# Nanobody variants against a Euplotes crassus glutaredoxin domain

The target is a glutaredoxin domain-containing protein from Euplotes crassus.

Target sequence: MGCTFSQDSSGSPSKGMMKSSVDELIDTNPVMIFSKSYCPFCNKAKQLLSKLNVRYKSIELDQVREGTRMQSLLRAKSGQSTVPNIYINKQHIGGSDDLERKFHTKELHALLDQAGVSHS

Starting nanobody: QVQLQESGGGLEQPGGSLRLSCATSGVGSNLYAIGWYRQAPGKQRELVATFFSGDRIKYADFVEGRFTISRDNAKNTVYLQMNGLRPEDTAVYYCHAFVKVPGRSIYADYWGQGTQVTVSS

Predicted complex (target, then binder):
């Protein structure tokens, strides 16, 4: 059934094999954050991207019907069951600390450029 | 190692009461949230009641004042007092902890094995 809505995305949506909902979100959103609405580090990751004027999609796993299942699928996909769980250009970035490290080392700007994502 | 163990489930009549307990270990000072979720057959797991950091409490709307969450920090135990039980409260009740991972900027979820609550119709 459906995912619920994105946060501040353009803002926020084939044949031989059906993709899981997490695969679809990652494949269709160049910057994707799997988040929980009450999570301080999730908010910190979102704030960094917003400060850089990066459009991202987030999904609040605590507010969607399939959130627990999606978290299990993410663990199977990346080995990470924790939040935030961040993907850029289909690549697993990790948590808020991983995102910040890539920002401070300038790797984040390069990843966003490779993904064709506008940023400051 | 974080461990959560629920107890106190059982069979009850409508209007009856049960008290659930969750014994916790290994959560330490990184605990951000601790509380209760439930999952009925064919449904998704949903919040019942939780403590957040700073002793804030949130109850789901369906609780309607019937359940009370409490804790005893000396015993590392969280309780859910369930009064006015209804058939729709039938579910597995899970203890849940939301814990900052030391040295990282991420949070992990931990779940107990669950305890069955059944309210006869």
């Amino acid at each position: 059934m459906g995912c619920t809505f994105s946060q501040d995305s353009s803002g926020s949506p084939s044949k031989g094999m059906m993709k899981s909902s997490v695969d679809e979100l990652i494949d269709t959103n160049p910057v994707m954050i799997f988040s929980k609405s009450y999570c301080p580090f999730c908010n910190k990751a979102k704030q960094l991207l917003s400060k850089l004027n990066v459009r991202y999609k987030s999904i609040e796993l605590d507010q969607v019907r399939e959130g627990t299942r999606m978290q299990s699928l993410l663990r199977a996909k990346s080995g990470q069951s924790t939040v935030p769980n961040i993907y850029i250009n289909k690549q697993h970035i990790g948590g808020s600390d991983d995102l910040e490290r890539k920002f401070h080392t300038k790797e984040l700007h390069a990843l966003l450029d490779q993904a064709g994502v506008s940023h400051s | 190692q974080v461990q959560l163990q629920e107890s106190g489930g059982g069979l009850e009549q409508p209007g009856g009461s049960l008290r659930l307990s969750c014994a916790t270990s290994g959560v330490g000072s990184n605990l951000y949230a601790i509380g209760w979720y439930r999952q009925a057959p064919g449904k998704q797991r949903e919040l019942v009641a939780t403590f957040f950091s700073g002793d804030r409490i949130k109850y789901a709307d369906f609780v309607e004042g019937r359940f009370t969450i409490s804790r005893d920090n000396a015993k590392n135990t969280v309780y859910l007092q369930m009064n006015g039980l209804r058939p729709e409260d039938t579910a597995v009740y899970y203890c849940h902890a939301f814990v900052k991972v030391p040295g990282r900027s991420i949070y992990a979820d931990y779940w107990g094995q669950g305890t069955q609550v059944t309210v006869s119709s």

All structures and outcomes here are model predictions, and experiments might show something different. Numbering runs sequentially along each chain, without an antibody scheme.

The nanobody sits mainly on CDR3, whose F98, K100 and Y107 cover target Y38 to F41. Binder S105 and Y107 make backbone hydrogen bonds with target S96 and V83, respectively, while binder R104 and D109 supply salt bridges. Outside CDR3, binder Y32 rests on target P40, F52 on target Y38, and Q44 on target R65 and E66.

Mutations are always in the binder. Each variant is compared with the reference, the best design up to that point.

## 1. Y107→Q

With Y107→Q in CDR3, the modelled interaction gets much weaker. Glutamine keeps the contacts with target C39, P40 and F41 and the backbone bond to V83, so no lost contact explains it. A broad ring probably suits this nonpolar patch better than an amide.

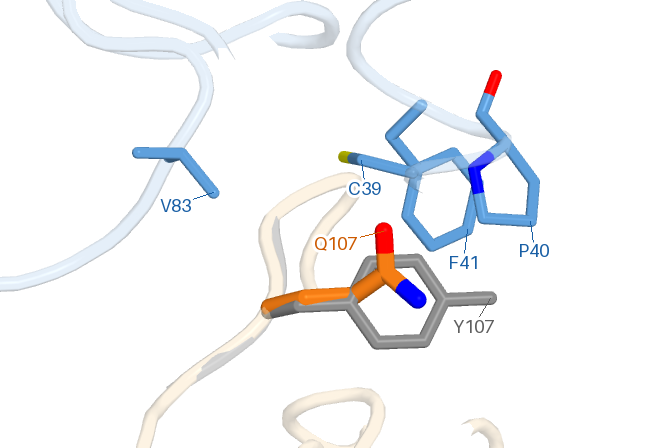
Y107→Q beside target C39, P40, F41 and V83, with the old side chain gray, the new one orange and target residues blue. Only one of the repeated predictions is pictured each time, with dashes for its possible hydrogen bonds; the description keeps to bonds found in a majority of the models.

## 2. F52→E

The predicted effect of F52→E in CDR2 is strongly negative. Phenylalanine lies against target Y38, whereas the glutamate variant cannot be placed reliably. A carboxylate may be a poor partner for that ring.

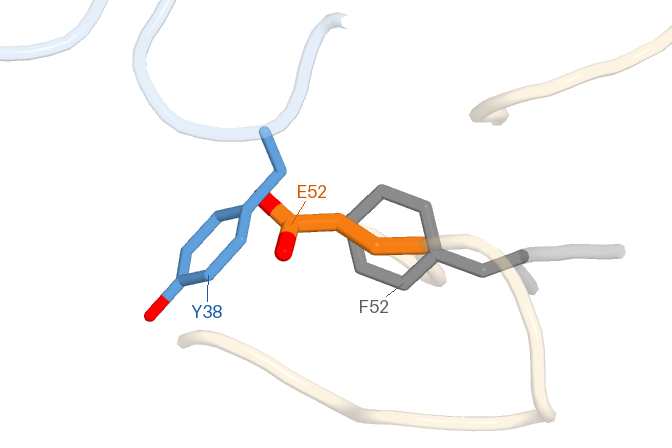
F52→E with target Y38.

## 3. Y32→M and D109→Y

Combining Y32→M in CDR1 with D109→Y in CDR3 greatly reduces predicted binding, and the pose becomes uncertain. Tyrosine cannot reproduce the salt bridge from D109 to target K36, and D109's hydrogen bond to target Q71 and Y32's contact with target P40 are also at stake. Either mutation could be responsible.

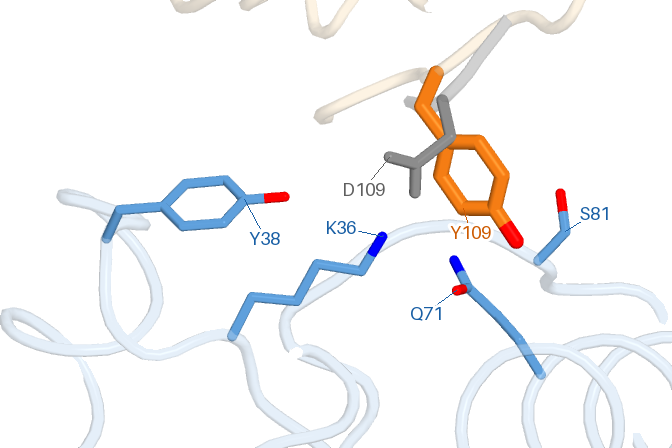
D109→Y, laid onto the reference pose, with target K36, Y38, Q71 and S81.

## 4. L31→I and R104→G

The variant carrying L31→I and R104→G is far less likely to bind, by the model, and finds no dependable placement. L31 in CDR1 has no persistent target contact, while R104 pairs with target D97 and D98. Losing that charge is the likelier cause, though it is not tested alone.

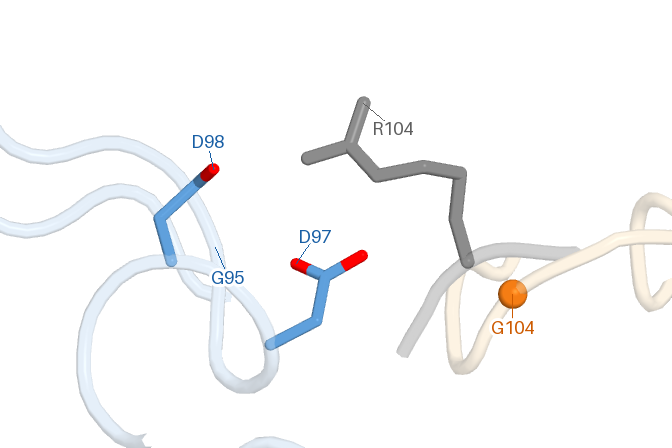
R104→G, laid onto the reference pose, with target G95, D97 and D98.

## 5. F52→A and S105→R

Together, F52→A and S105→R are far inferior by the score, with no settled pose. Alanine removes the ring against target Y38, and arginine puts a long, charged side chain where serine meets target F41, S96 and D97. This variant cannot separate the two effects.

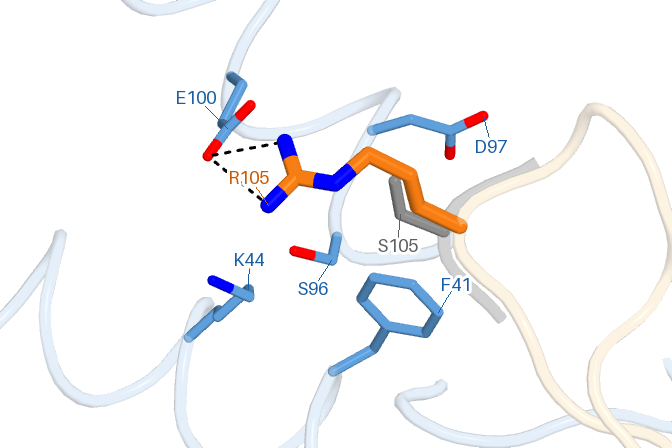
S105→R with target F41, K44, S96, D97 and E100.

## 6. F98→L

F98→L sharply reduces predicted binding. F98 in CDR3 reaches target K36, Y38, C39 and V83, and with leucine the binding position is unresolved. Hydrophobicity alone seems insufficient without the ring's size and flat shape.

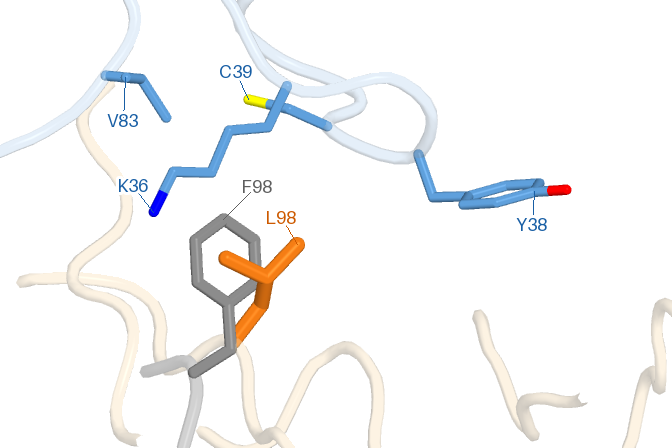
F98→L with target K36, Y38, C39 and V83.

## 7. F52→L

With F52→L, the modelled interaction becomes far weaker and the pose unreliable. Leucine stays nonpolar, but may lack the reach or flat face that phenylalanine offers target Y38.

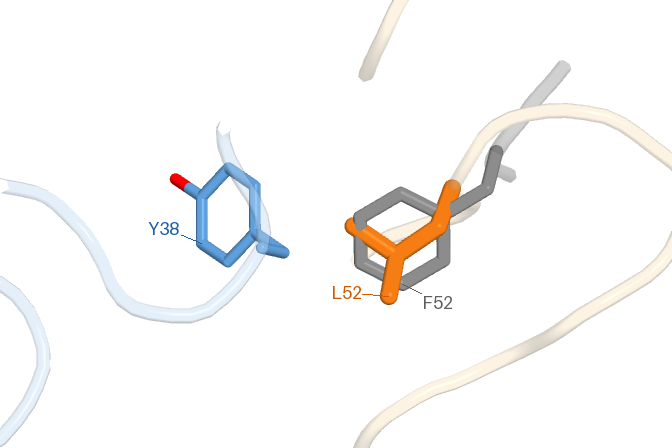
F52→L with target Y38.

## 8. F52→A

F52→A on its own has a large negative predicted effect. A methyl group offers target Y38 little surface, and no clear pose emerges. This mutation is enough to account for variant 5, leaving the effect of S105→R unknown.

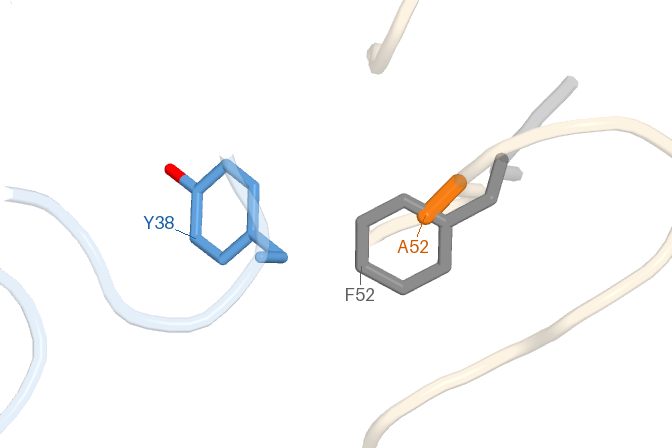
F52→A with target Y38.

## 9. I106→M

I106→M in CDR3 improves predicted binding. Isoleucine touches target T82, V83 and G95, while methionine keeps only T82, so the contacts do not explain the gain. An unbranched, flexible side chain may fit more comfortably. This variant becomes the reference.

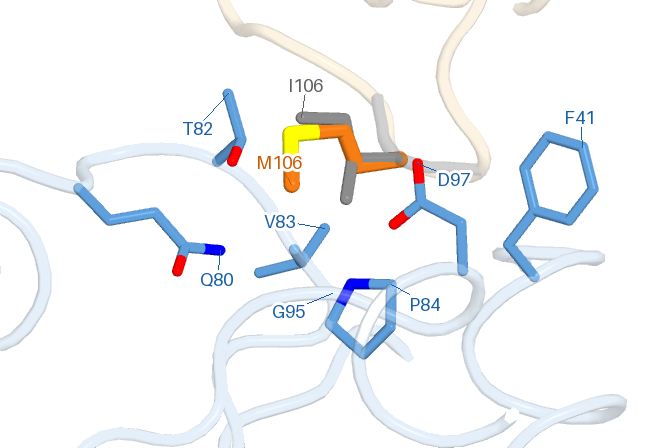
I106→M with target F41, Q80, T82, V83, P84, G95 and D97.

## 10. F52→R

With F52→R, the modelled interaction gets stronger. Arginine preserves the contact with target Y38. Its long chain and flat, cationic end may lie against the ring in a way that glutamate, leucine and alanine cannot. R52 joins M106 in the reference.

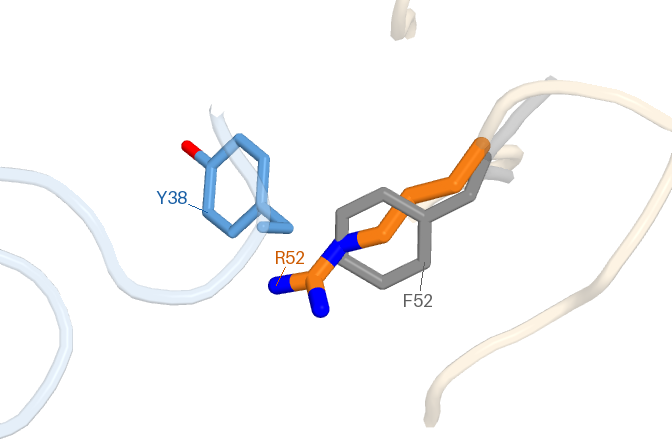
F52→R with target Y38.

## 11. H96→W and S105→P

H96→W with S105→P makes the nanobody much less likely to bind, by the model, and leaves its placement unclear. Tryptophan adds bulk where binder H96 only grazes target Y38. Proline restricts the backbone and removes its amide hydrogen where S105 bonds with target S96 and D97. Either could disturb CDR3.

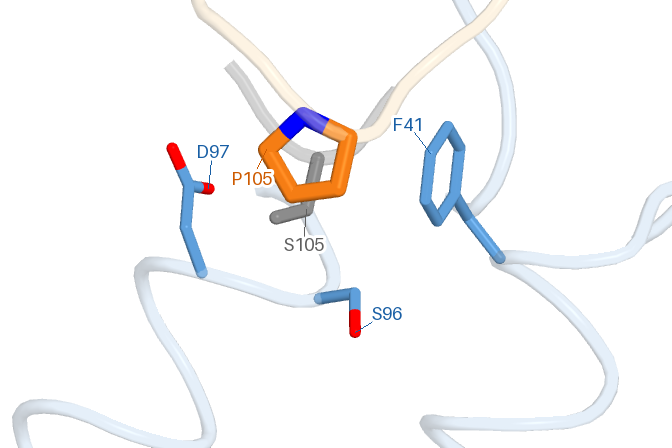
S105→P with target F41, S96 and D97.

## 12. Y32→T

Y32→T leaves predicted binding essentially unchanged. In the current reference, Y32 contacts target Y38 and P40 and hydrogen-bonds to the Y38 backbone, whereas threonine merely brushes P40. A new salt bridge between binder R52 and target D62 may offset the loss. The reference keeps Y32.

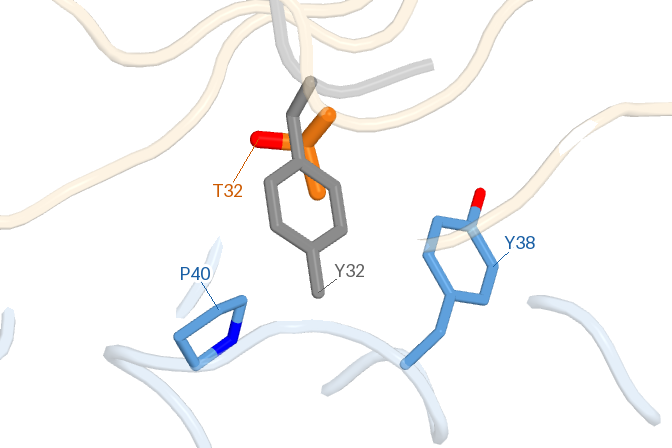
Y32→T with target Y38 and P40.

## 13. R104→Q and S105→N

The pair R104→Q and S105→N is markedly inferior by the score and yields no trustworthy pose. Neutral glutamine cannot form arginine's salt bridges to target D97 and D98, echoing variant 4. Asparagine might also fit poorly beside target F41.

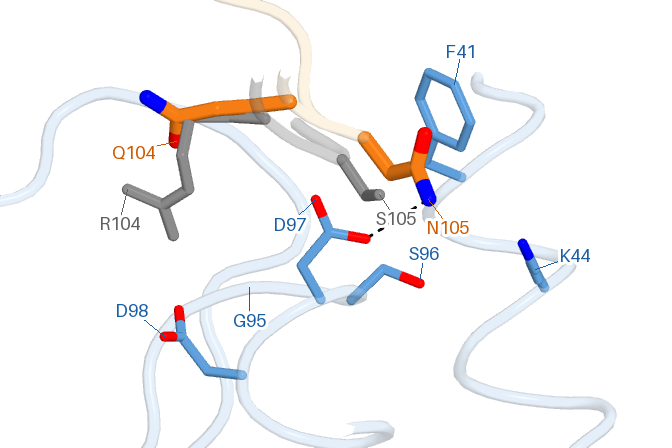
R104→Q and S105→N with target F41, K44, G95, S96, D97 and D98.

## 14. K100→T and M106→D

With K100→T and M106→D, predicted binding is heavily reduced and the pose indeterminate. Threonine shortens the side chain lying on target F41, while aspartate replaces a nonpolar contact on target T82 with a charge. Their separate contributions are unknown.

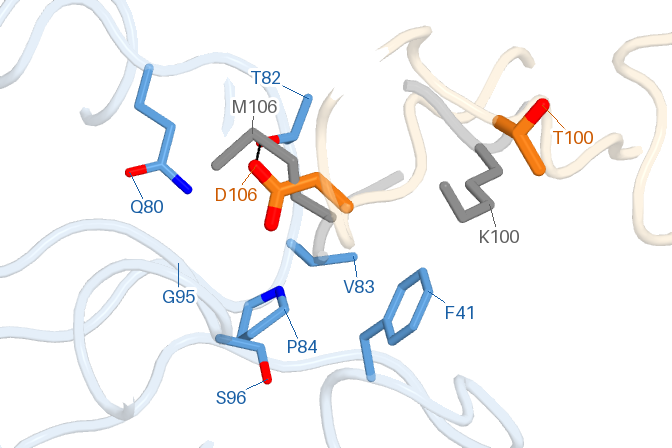
K100→T and M106→D with target F41, Q80, T82, V83, P84, G95 and S96.

## 15. M106→W

M106→W makes the modelled interaction much weaker. Tryptophan reaches target Q80 and G95 as well as T82, but binder R104 no longer packs against target D97. The bulky ring may nudge the loop out of position, outweighing its added contacts.

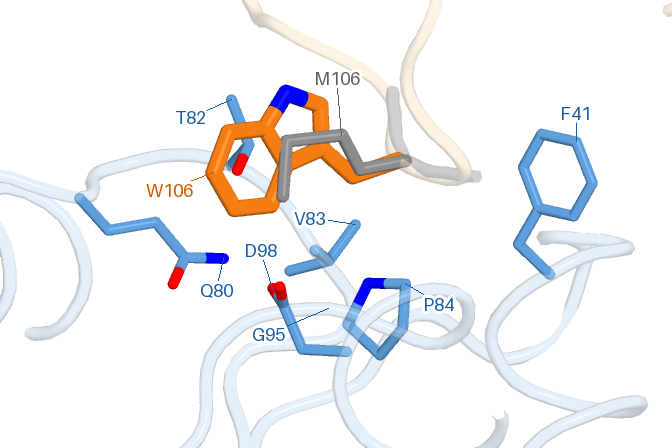
M106→W with target F41, Q80, T82, V83, P84, G95 and D98.

## 16. Y32→Q and S105→M

The predicted effect of Y32→Q with S105→M is positive. Methionine retains serine's contacts and backbone bonds and extends to target K44 and E100. Glutamine keeps target P40 but gives up target Y38, which binder A33 now touches, and binder R52 gains the salt bridge to target D62. Neither mutation can be credited alone, and both enter the reference.

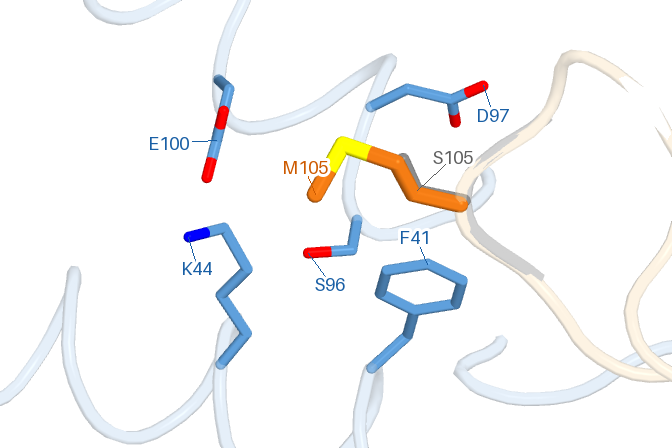
S105→M with target F41, K44, S96, D97 and E100.

## 17. Y107→L

With Y107→L, the nanobody is far less likely to bind, by the model. Leucine keeps target C39, F41 and the backbone bond to V83 but misses P40. Binder Q32 also loses target P40, and the salt bridge from binder R52 to target D62 disappears. Alongside variant 1, this suggests that the tyrosine ring helps seat the interface. The reference is retained.

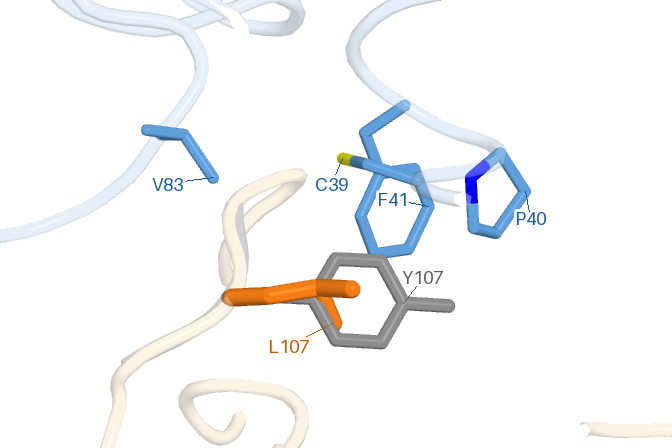
Y107→L with target C39, P40, F41 and V83.

## The resulting design

The best design is variant 16, carrying Y32→Q, F52→R, S105→M and I106→M. Its predicted binding is greatly improved over the start, and its interface is modelled with confidence.

Final sequence: QVQLQESGGGLEQPGGSLRLSCATSGVGSNLQAIGWYRQAPGKQRELVATFRSGDRIKYADFVEGRFTISRDNAKNTVYLQMNGLRPEDTAVYYCHAFVKVPGRMMYADYWGQGTQVTVSS

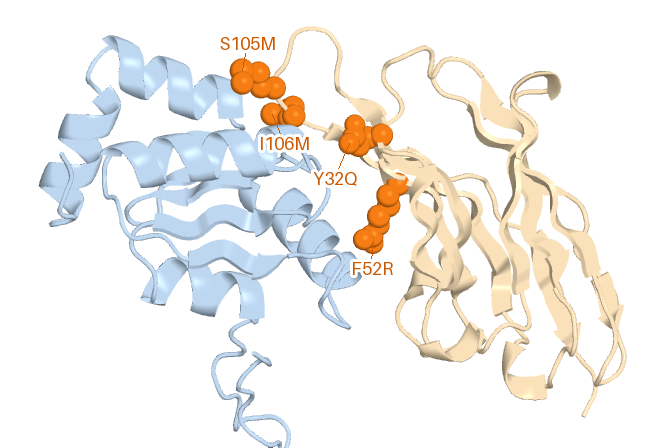
The whole final complex, with the target pale blue, the binder pale orange and side chains that differ from the start as orange spheres.

## What this target wants from a binder

The predictions favor aromatic F98 and Y107 over the target's Y38 to F41 stretch and V83, with backbone hydrogen bonds from binder positions 105 and 107. Leucine is best avoided at both aromatic positions, as is glutamine at 107.

Against target Y38, position 52 does best with arginine, which can also reach target D62. Phenylalanine serves, while glutamate, leucine and alanine fare badly. Position 106 favors flexible methionine over branched isoleucine and, especially, bulky tryptophan.

Position 32 tolerates a smaller polar side chain, and methionine at 105 is favored in combination with Q32. Binder R104 facing target D97 and D98, D109 facing target K36, and K100 on target F41 look worth keeping, although each is changed only alongside another mutation. Throughout, the predictions favor side chains that preserve the seating of CDR3 over those that simply touch more of the target.